# Shaping a nanobody interface against a DUF4296 domain protein

The starting design is a 119-residue nanobody that rests its CDR2 and CDR3 loops on a helical face of its target, a DUF4296 domain-containing protein from the Bacteroidota/Chlorobiota group. All structures and binding outcomes here are computed, and none has been tested experimentally.

Target sequence: MNSIKIKYFIILTFFIIISCDDEKEVNVIEKGKMAKILLEMHLSEESIDMLKFKKDTLNALFSEKEKEIFEKHSITEKEYRESYSYYFFNPQELEQIYEELIDSLLLYQQTFQNEKIK

Starting nanobody: EVQLVESGGGLVQPGRSLTLSCAASGFTVRDSAMGWYRQAPGKQRELVAAILYYRTYYADSVKGRFTISRDNAKNSIYLQMNSLRPEDTALYYCARLAPGLFRGGPDYWGQGTQVTVSS

Co-folded model of the target and the binder:
Amino acid sequence: MNSIKIKYFIILTFFIIISCDDEKEVNVIEKGKMAKILLEMHLSEESIDMLKFKKDTLNALFSEKEKEIFEKHSITEKEYRESYSYYFFNPQELEQIYEELIDSLLLYQQTFQNEKIK
Amino acid sequence: EVQLVESGGGLVQPGRSLTLSCAASGFTVRDSAMGWYRQAPGKQRELVAAILYYRTYYADSVKGRFTISRDNAKNSIYLQMNSLRPEDTALYYCARLAPGLFRGGPDYWGQGTQVTVSS
Repeated sequence: MNSIKIKYFIILTFFIIISCDDEKEVNVIEKGKMAKILLEMHLSEESIDMLKFKKDTLNALFSEKEKEIFEKHSITEKEYRESYSYYFFNPQELEQIYEELIDSLLLYQQTFQNEKIK
Repeated sequence: EVQLVESGGGLVQPGRSLTLSCAASGFTVRDSAMGWYRQAPGKQRELVAAILYYRTYYADSVKGRFTISRDNAKNSIYLQMNSLRPEDTALYYCARLAPGLFRGGPDYWGQGTQVTVSS
């Protein structure tokens, strides 16, 4: 009911709001896609940590890897961090991502816990 | 080395205000989930407020009275506590919340700062 009146108010103030082509609506990344992104972030952290460099070098390597992951999935850093903070504070939805992550690991065989020791 | 140092605790009368500060070193607060926890005598430690990127969280018992904030230039977080009640008496801890796919519990704690609300 109030949302209907808000829609009419927006129409009355008129459609001059030229669409900002550079400001996409901040949408939460869909759970399945987010699960894939989070898996790639985790695997990258594990791989980079194994290189045994100093902390500053490891941080720089991971920062570059994050940029690659953002490009691969066609997302911005802002979209990722807004989605990350959304799921961080919504634990029920985080559980759903966890369940999908487990399913993805089963598809790949030889999962996290078994192989990172080697 | 990660360190968290709280300050700003003290004895105050009910209805008054306090600001807690937490200075962090060894990591960047901007990119970390940070929280304030409290532990009253004989009680479990509870999350009071948290901040990550563009979102904040507050426990129901403090919502509307407490405000968490972050100053990236000082690598610090704060807890503004207004309308203090005797029930807010506790040892207050700054914490970094562990990142990652699975959870989010604290991985580093400060030493705590005592807040006492009493007549």

Numbering is sequential along each chain and follows no antibody scheme. The binder's Leu52 lies against target Tyr84, Ser85, Phe88 and Phe89. Around it, Ala33 and Leu97 meet target Phe88, while Ala50, Arg55 and Tyr57 meet target Phe89. Binder Tyr53 and Tyr54 cover the charged edge around target Arg81, and the CDR3 tip reaches target Leu38 and Tyr98.

## 1. Leu52→Ile and Tyr54→Val

When Leu52→Ile and Tyr54→Val are introduced into the starting design, predicted binding is weakened. Leu52 occupies the centre of the target's aromatic patch, and Tyr54 lies along target Lys78, Arg81 and Glu82. Side chains that branch near the backbone may fit these surfaces less well, but the variant has no reliable pose to confirm this.

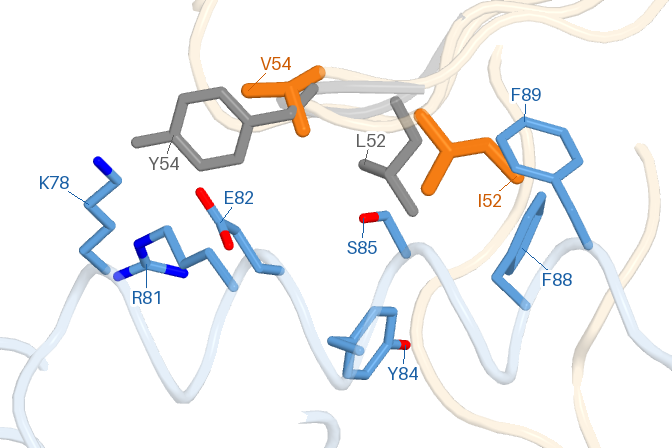
Leu52→Ile and Tyr54→Val near target Arg81, Tyr84 and Phe88, with old side chains gray, new ones orange and target residues blue. These views use one predicted model apiece and draw its polar contacts as dashes; the description keeps to bonds found in a majority of the models.

## 2. Leu52→Lys, Phe102→Ile and Arg103→Asn

With Leu52→Lys, Phe102→Ile and Arg103→Asn included, the binder is expected to underperform the starting design. Its placement is uncertain. Lysine would bring a charge into the aromatic patch, and isoleucine removes a ring that meets target Tyr98 and Leu101, so either could be costly. Binder Arg103 has no stable contact to lose.

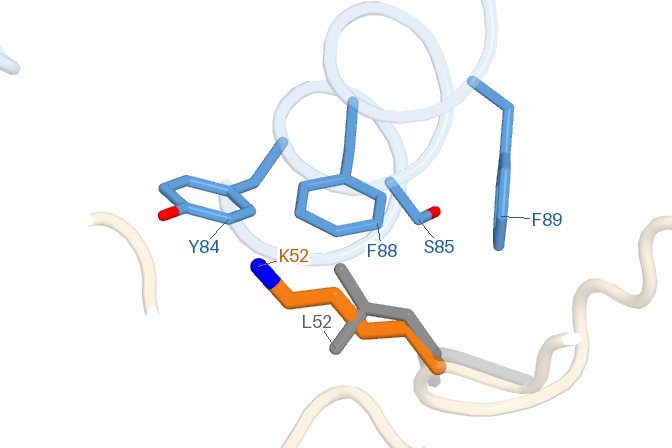
Leu52→Lys beside target Tyr84, Ser85, Phe88 and Phe89.

## 3. Ala50→Phe and Thr56→Met

Carrying Ala50→Phe and Thr56→Met, the binder is predicted to attach less firmly than the starting design. Ala50 already sits against target Phe89, which Thr56 only grazes. A ring at position 50 may crowd that contact, although no dependable pose emerges.

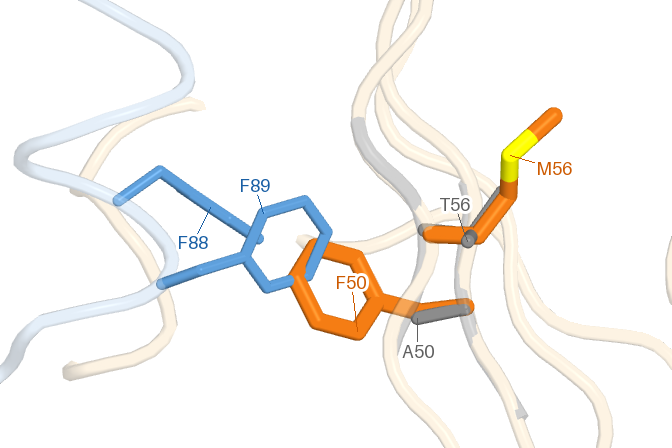
Ala50→Phe and Thr56→Met near target Phe88 and Phe89.

## 4. Arg55→Met and Leu101→Phe

The variant with Arg55→Met and Leu101→Phe shows reduced modelled binding, so the starting design stays. Arg55 lies across target Ser85, Tyr86 and Phe89, and binder Leu101 touches target Leu38. The new contacts are unresolved, and either the lost polar group or the added bulk could be responsible.

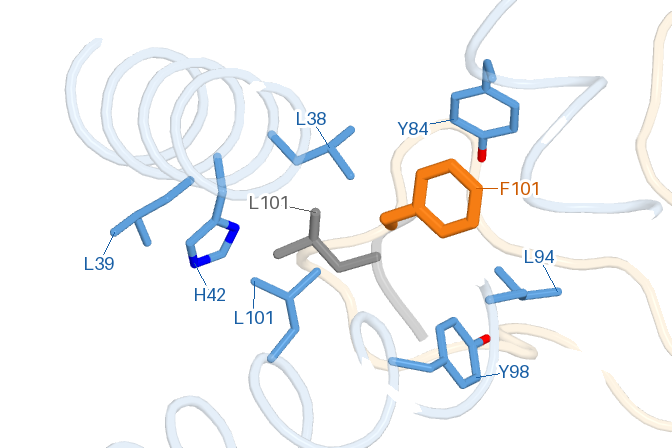
Binder Leu101→Phe near target Leu38, His42 and Tyr98.

## 5. Tyr57→Arg and Pro99→Gln

When Tyr57→Arg and Pro99→Gln are introduced, predicted binding improves, and both are carried forward. Arginine preserves the tyrosine's contact with target Phe89, while glutamine brushes target Phe88 as well as Tyr84. The binder shifts, so that Arg55 gains a hydrogen bond to target Ser85 and Tyr54 leaves target Lys78. The new bond may contribute, but neither mutation can be credited alone.

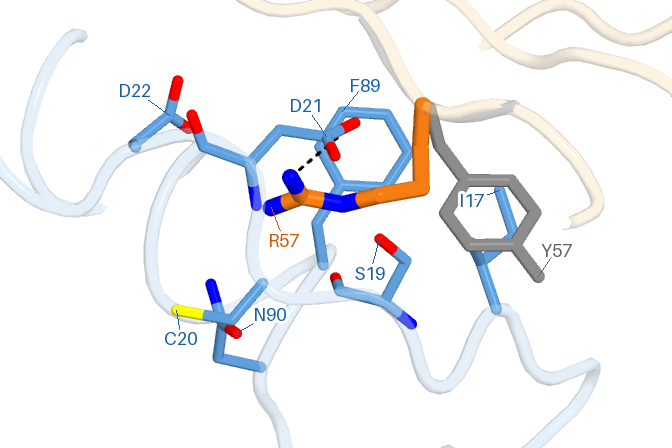
Tyr57→Arg near target Asp21, Asp22 and Phe89.

## 6. Leu97→Ile, Ala98→Pro, Gly100→Pro and Leu101→Pro

With Leu97→Ile, Ala98→Pro, Gly100→Pro and Leu101→Pro included, the binder is expected to outbind the best design so far, and all four are kept. Positions 97 and 98 meet target Phe88 much as before. Position 100 trades a backbone hydrogen bond to target Tyr84 for packing against Phe88, Leu94 and Tyr98. Position 101 leaves target Leu39 and now only skims His42 and Tyr98.

In the shifted pose, Tyr53 gains a hydrogen bond to target Arg81, while Arg55 loses its bond to target Ser85. Because proline restricts the backbone, the three prolines may hold CDR3 in a useful shape.

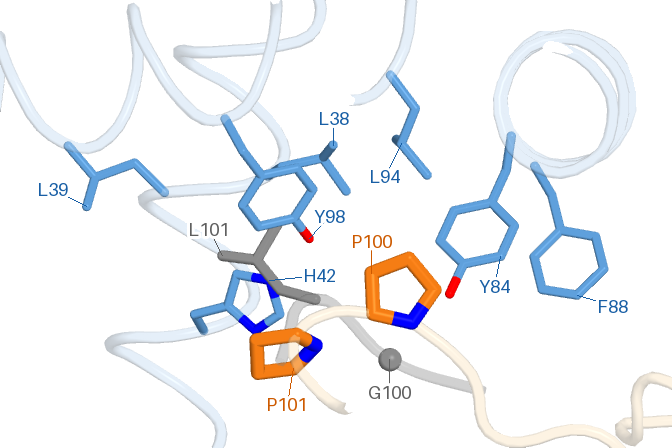
Gly100→Pro and Leu101→Pro near target His42, Phe88, Leu94 and Tyr98.

## 7. Ile51→Val, Arg55→Pro and Pro100→Phe

Carrying Ile51→Val, Arg55→Pro and Pro100→Phe, the binder is predicted to attach far less firmly than the round 6 design, with no settled pose. Proline cannot reproduce the hydrogen bond from Arg55 to the backbone of target Glu82, and phenylalanine may be too large for the Pro100 site. Ile51 has only a marginal contact with target Phe89.

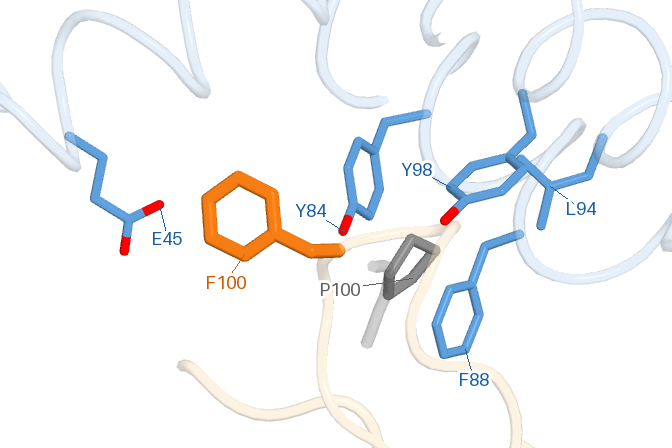
Pro100→Phe near target Tyr84, Phe88, Leu94 and Tyr98.

## 8. Ile51→Arg, Leu52→Phe and Tyr53→Phe

The variant with Ile51→Arg, Leu52→Phe and Tyr53→Phe shows greatly reduced modelled binding and cannot be placed reliably. Phe53 lacks the hydroxyl that presumably bonds to target Arg81, Phe52 may overfill the central patch, and Arg51 could disturb the nanobody's own packing.

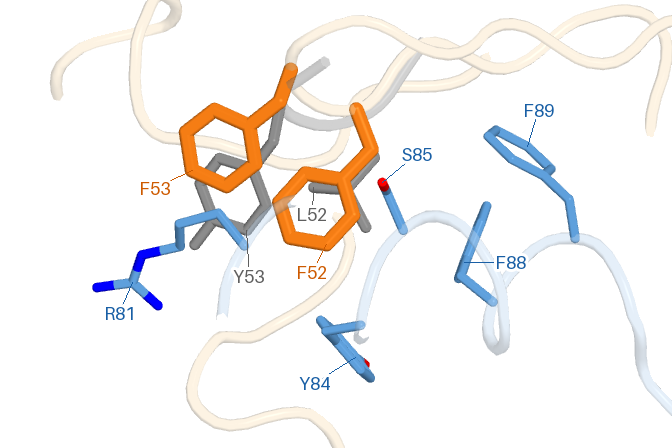
Leu52→Phe and Tyr53→Phe near target Arg81, Tyr84 and Phe88.

## 9. Tyr54→Asp and Pro98→Trp

When Tyr54→Asp and Pro98→Trp are introduced, predicted binding is greatly weakened. Neither new residue holds a contact, so the tyrosine's packing along target Lys78, Arg81 and Glu82 disappears. Binder Asp31 gains a salt bridge with target Arg81, but Tyr53 loses its hydrogen bond there and Pro100 leaves target Phe88. Removing Pro98 may also loosen CDR3.

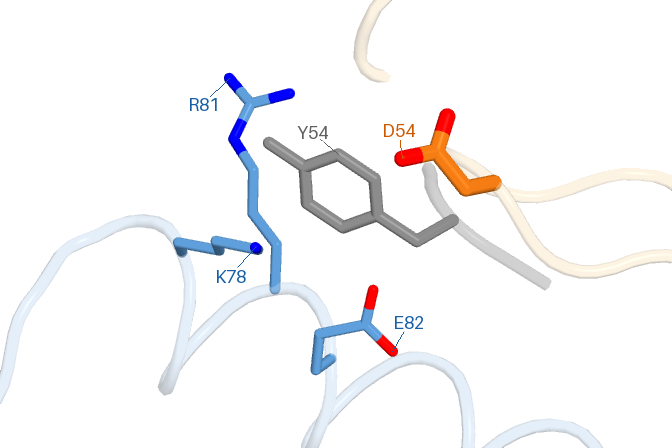
Tyr54→Asp beside target Lys78, Arg81 and Glu82.

## 10. Tyr54→Glu and Gln99→Ile

With Tyr54→Glu and Gln99→Ile included, the binder is expected to underperform the round 6 design. Glu54 finds no lasting partner, and Ile99 touches target Tyr84 without the glutamine's hydrogen bond. As the pose moves, the Asp31 salt bridge appears again, but Pro100 leaves target Phe88 and Leu94. Binder Arg30 also approaches target Arg81, a potentially repulsive pairing.

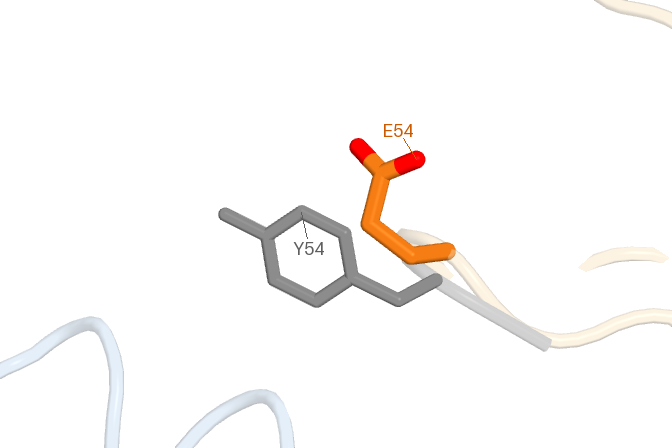
Tyr54→Glu, with no target residue close enough to be drawn.

## 11. Arg30→Glu and Pro106→Glu

Carrying Arg30→Glu and Pro106→Glu, the binder is predicted to attach more firmly and becomes the best design so far. Neither position holds a target contact before or after, so the effect appears indirect. Reversing the charge at position 30 may ease the approach to target Arg81.

In the new pose, binder Asp31 pairs with that arginine, Arg55 bonds to target Ser85, and the Pro100 backbone bonds to target Tyr84. The hydrogen bonds from binder Tyr53 and Gln99 are lost, as is the contact of Pro100 with target Phe88.

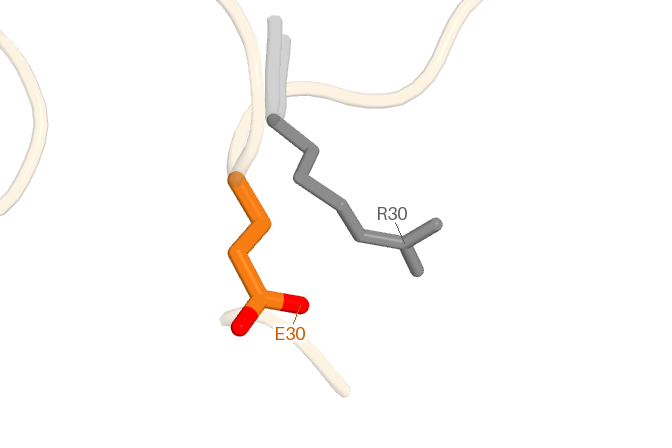
Arg30→Glu, with no target residue near enough to appear.

## 12. Arg55→Gly, Gln99→Gly, Pro101→Leu and Arg103→Pro

The variant with Arg55→Gly, Gln99→Gly, Pro101→Leu and Arg103→Pro shows sharply reduced modelled binding and no trustworthy pose. In the best design so far, Arg55 and Arg103 form salt bridges with target Glu25 and Asp49, respectively. Gln99 rests on target Tyr84, and Pro101 on target Leu38, Met41 and His42. The mutations probably disrupt several of these contacts while making both loops more flexible through the glycines.

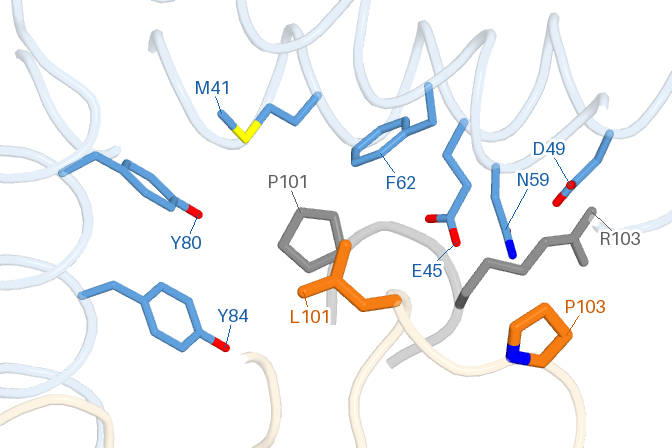
Pro101→Leu and Arg103→Pro near target Met41, Glu45 and Asp49.

## 13. Leu52→Glu and Arg57→Tyr

When Leu52→Glu and Arg57→Tyr are introduced, predicted binding is much weakened. Glu52 bonds to target Ser85 but gives up the leucine's contacts with target Tyr84 and Phe88, suggesting that a carboxylate suits this nonpolar site poorly. Tyr57 lies against target Phe89 and Pro91 but lacks the arginine's hydrogen bond to the Phe89 backbone. The binder shifts, and its Asp31 salt bridge breaks.

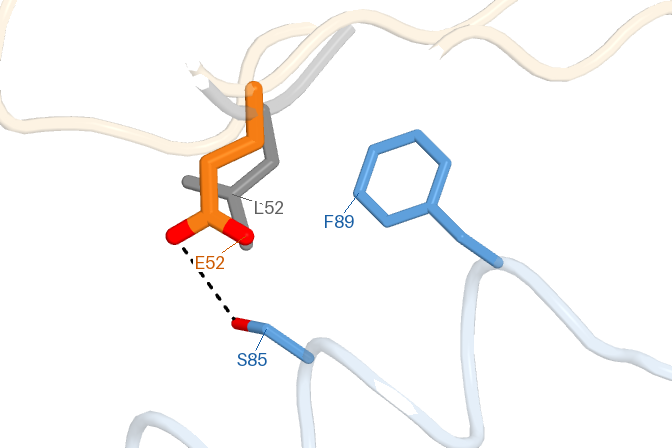
Leu52→Glu beside target Ser85 and Phe89.

## 14. Arg55→Ser, Arg57→Trp, Pro98→Met and Arg103→Lys

With Arg55→Ser, Arg57→Trp, Pro98→Met and Arg103→Lys included, the binder is expected to fall far short of the round 11 design. Ser55 still bonds to target Ser85 but no longer reaches Glu25, Glu82 or Tyr86, and Trp57 loses the bond to target Phe89. Met98 only grazes target Phe88, while Pro101 slips off target Leu38 and Met41. These losses apparently outweigh the salt bridges from Lys103 to target Glu46 and Asp49.

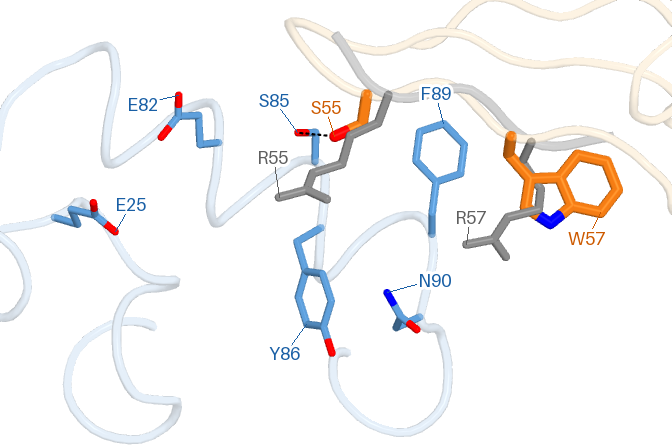
Arg55→Ser and Arg57→Trp near target Glu25, Glu82, Ser85 and Phe89.

## 15. Ser32→Ala, Tyr54→Glu and Arg103→His

Carrying Ser32→Ala, Tyr54→Glu and Arg103→His, the binder is predicted to attach more firmly, and all three are kept. Position 103 exchanges its links to target Glu45 and Asp49 for a hydrogen bond to Glu66. Neighbouring Phe102 gains packing against target Ser44 and Lys65, which may help. Neither Ala32 nor Glu54 holds a contact. Tyr54 by this stage only brushes target Glu82, so its replacement probably costs less than in round 10.

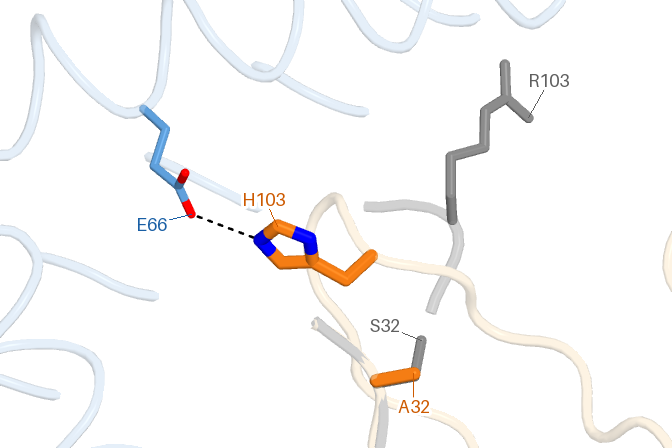
Arg103→His and Ser32→Ala, shown with target Glu66.

## 16. Tyr53→Asn, Arg55→Tyr, Tyr58→Val and Gln99→Met

The variant with Tyr53→Asn, Arg55→Tyr, Tyr58→Val and Gln99→Met shows greatly reduced modelled binding, and its placement is unresolved. Tyrosine is unlikely to reproduce the bonds from Arg55 to target Glu82 and Ser85. The packing of Tyr53 against target Arg81 and of Gln99 against target Tyr84 may also suffer, whereas Tyr58 has no stable contact.

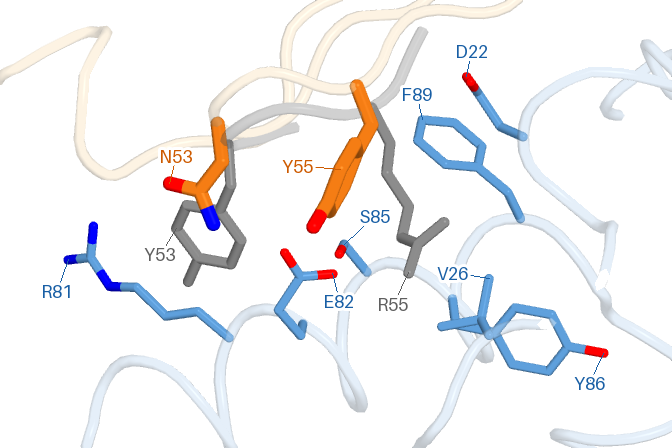
Arg55→Tyr and Tyr53→Asn near target Arg81, Glu82, Ser85 and Phe89.

## What the target wants from a binder

The best design overall comes from round 15 and retains the mutations of rounds 5, 6 and 11. It is predicted to bind far better than the starting design, with a confidently modelled interface.

Final nanobody: EVQLVESGGGLVQPGRSLTLSCAASGFTVEDAAMGWYRQAPGKQRELVAAILYERTRYADSVKGRFTISRDNAKNSIYLQMNSLRPEDTALYYCARIPQPPFHGGEDYWGQGTQVTVSS

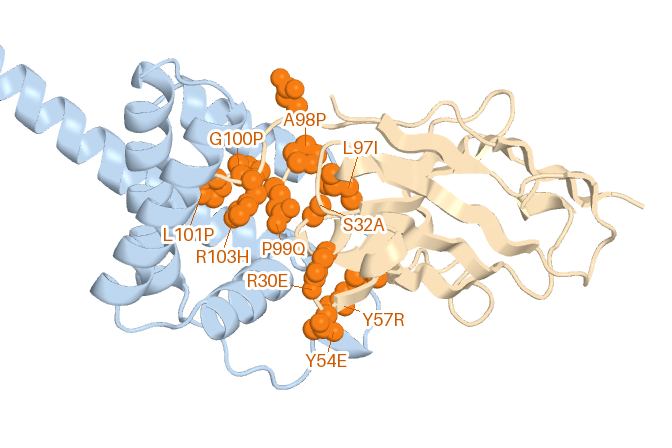
The final complex, with the target pale blue, the binder pale orange and side chains that differ from the start as orange spheres.

The predictions favor compact nonpolar side chains against target Tyr84, Phe88 and Phe89, with binder Leu52 at the centre and Ala33, Ala50 and Ile97 around it. Polar contacts line the rim, where Asp31 pairs with target Arg81, Arg55 bonds to target Glu82 and Ser85, and Arg57 pairs with target Asp22.

They also favor a proline-rich CDR3, which sets Pro101 against target Leu38, Met41 and His42, the Phe102 ring against target Met41, Phe62 and Lys65, and His103 beside target Glu66. This loop also meets target Ile10, Ile11 and Phe14, although no round isolates the value of those contacts.

The predictions disfavor charge or altered shape at binder position 52, bulk at position 50, and the loss of Arg55 or Pro98. Every variant making such a change fares worse in the models, but each carries other mutations too, so these preferences remain inferences.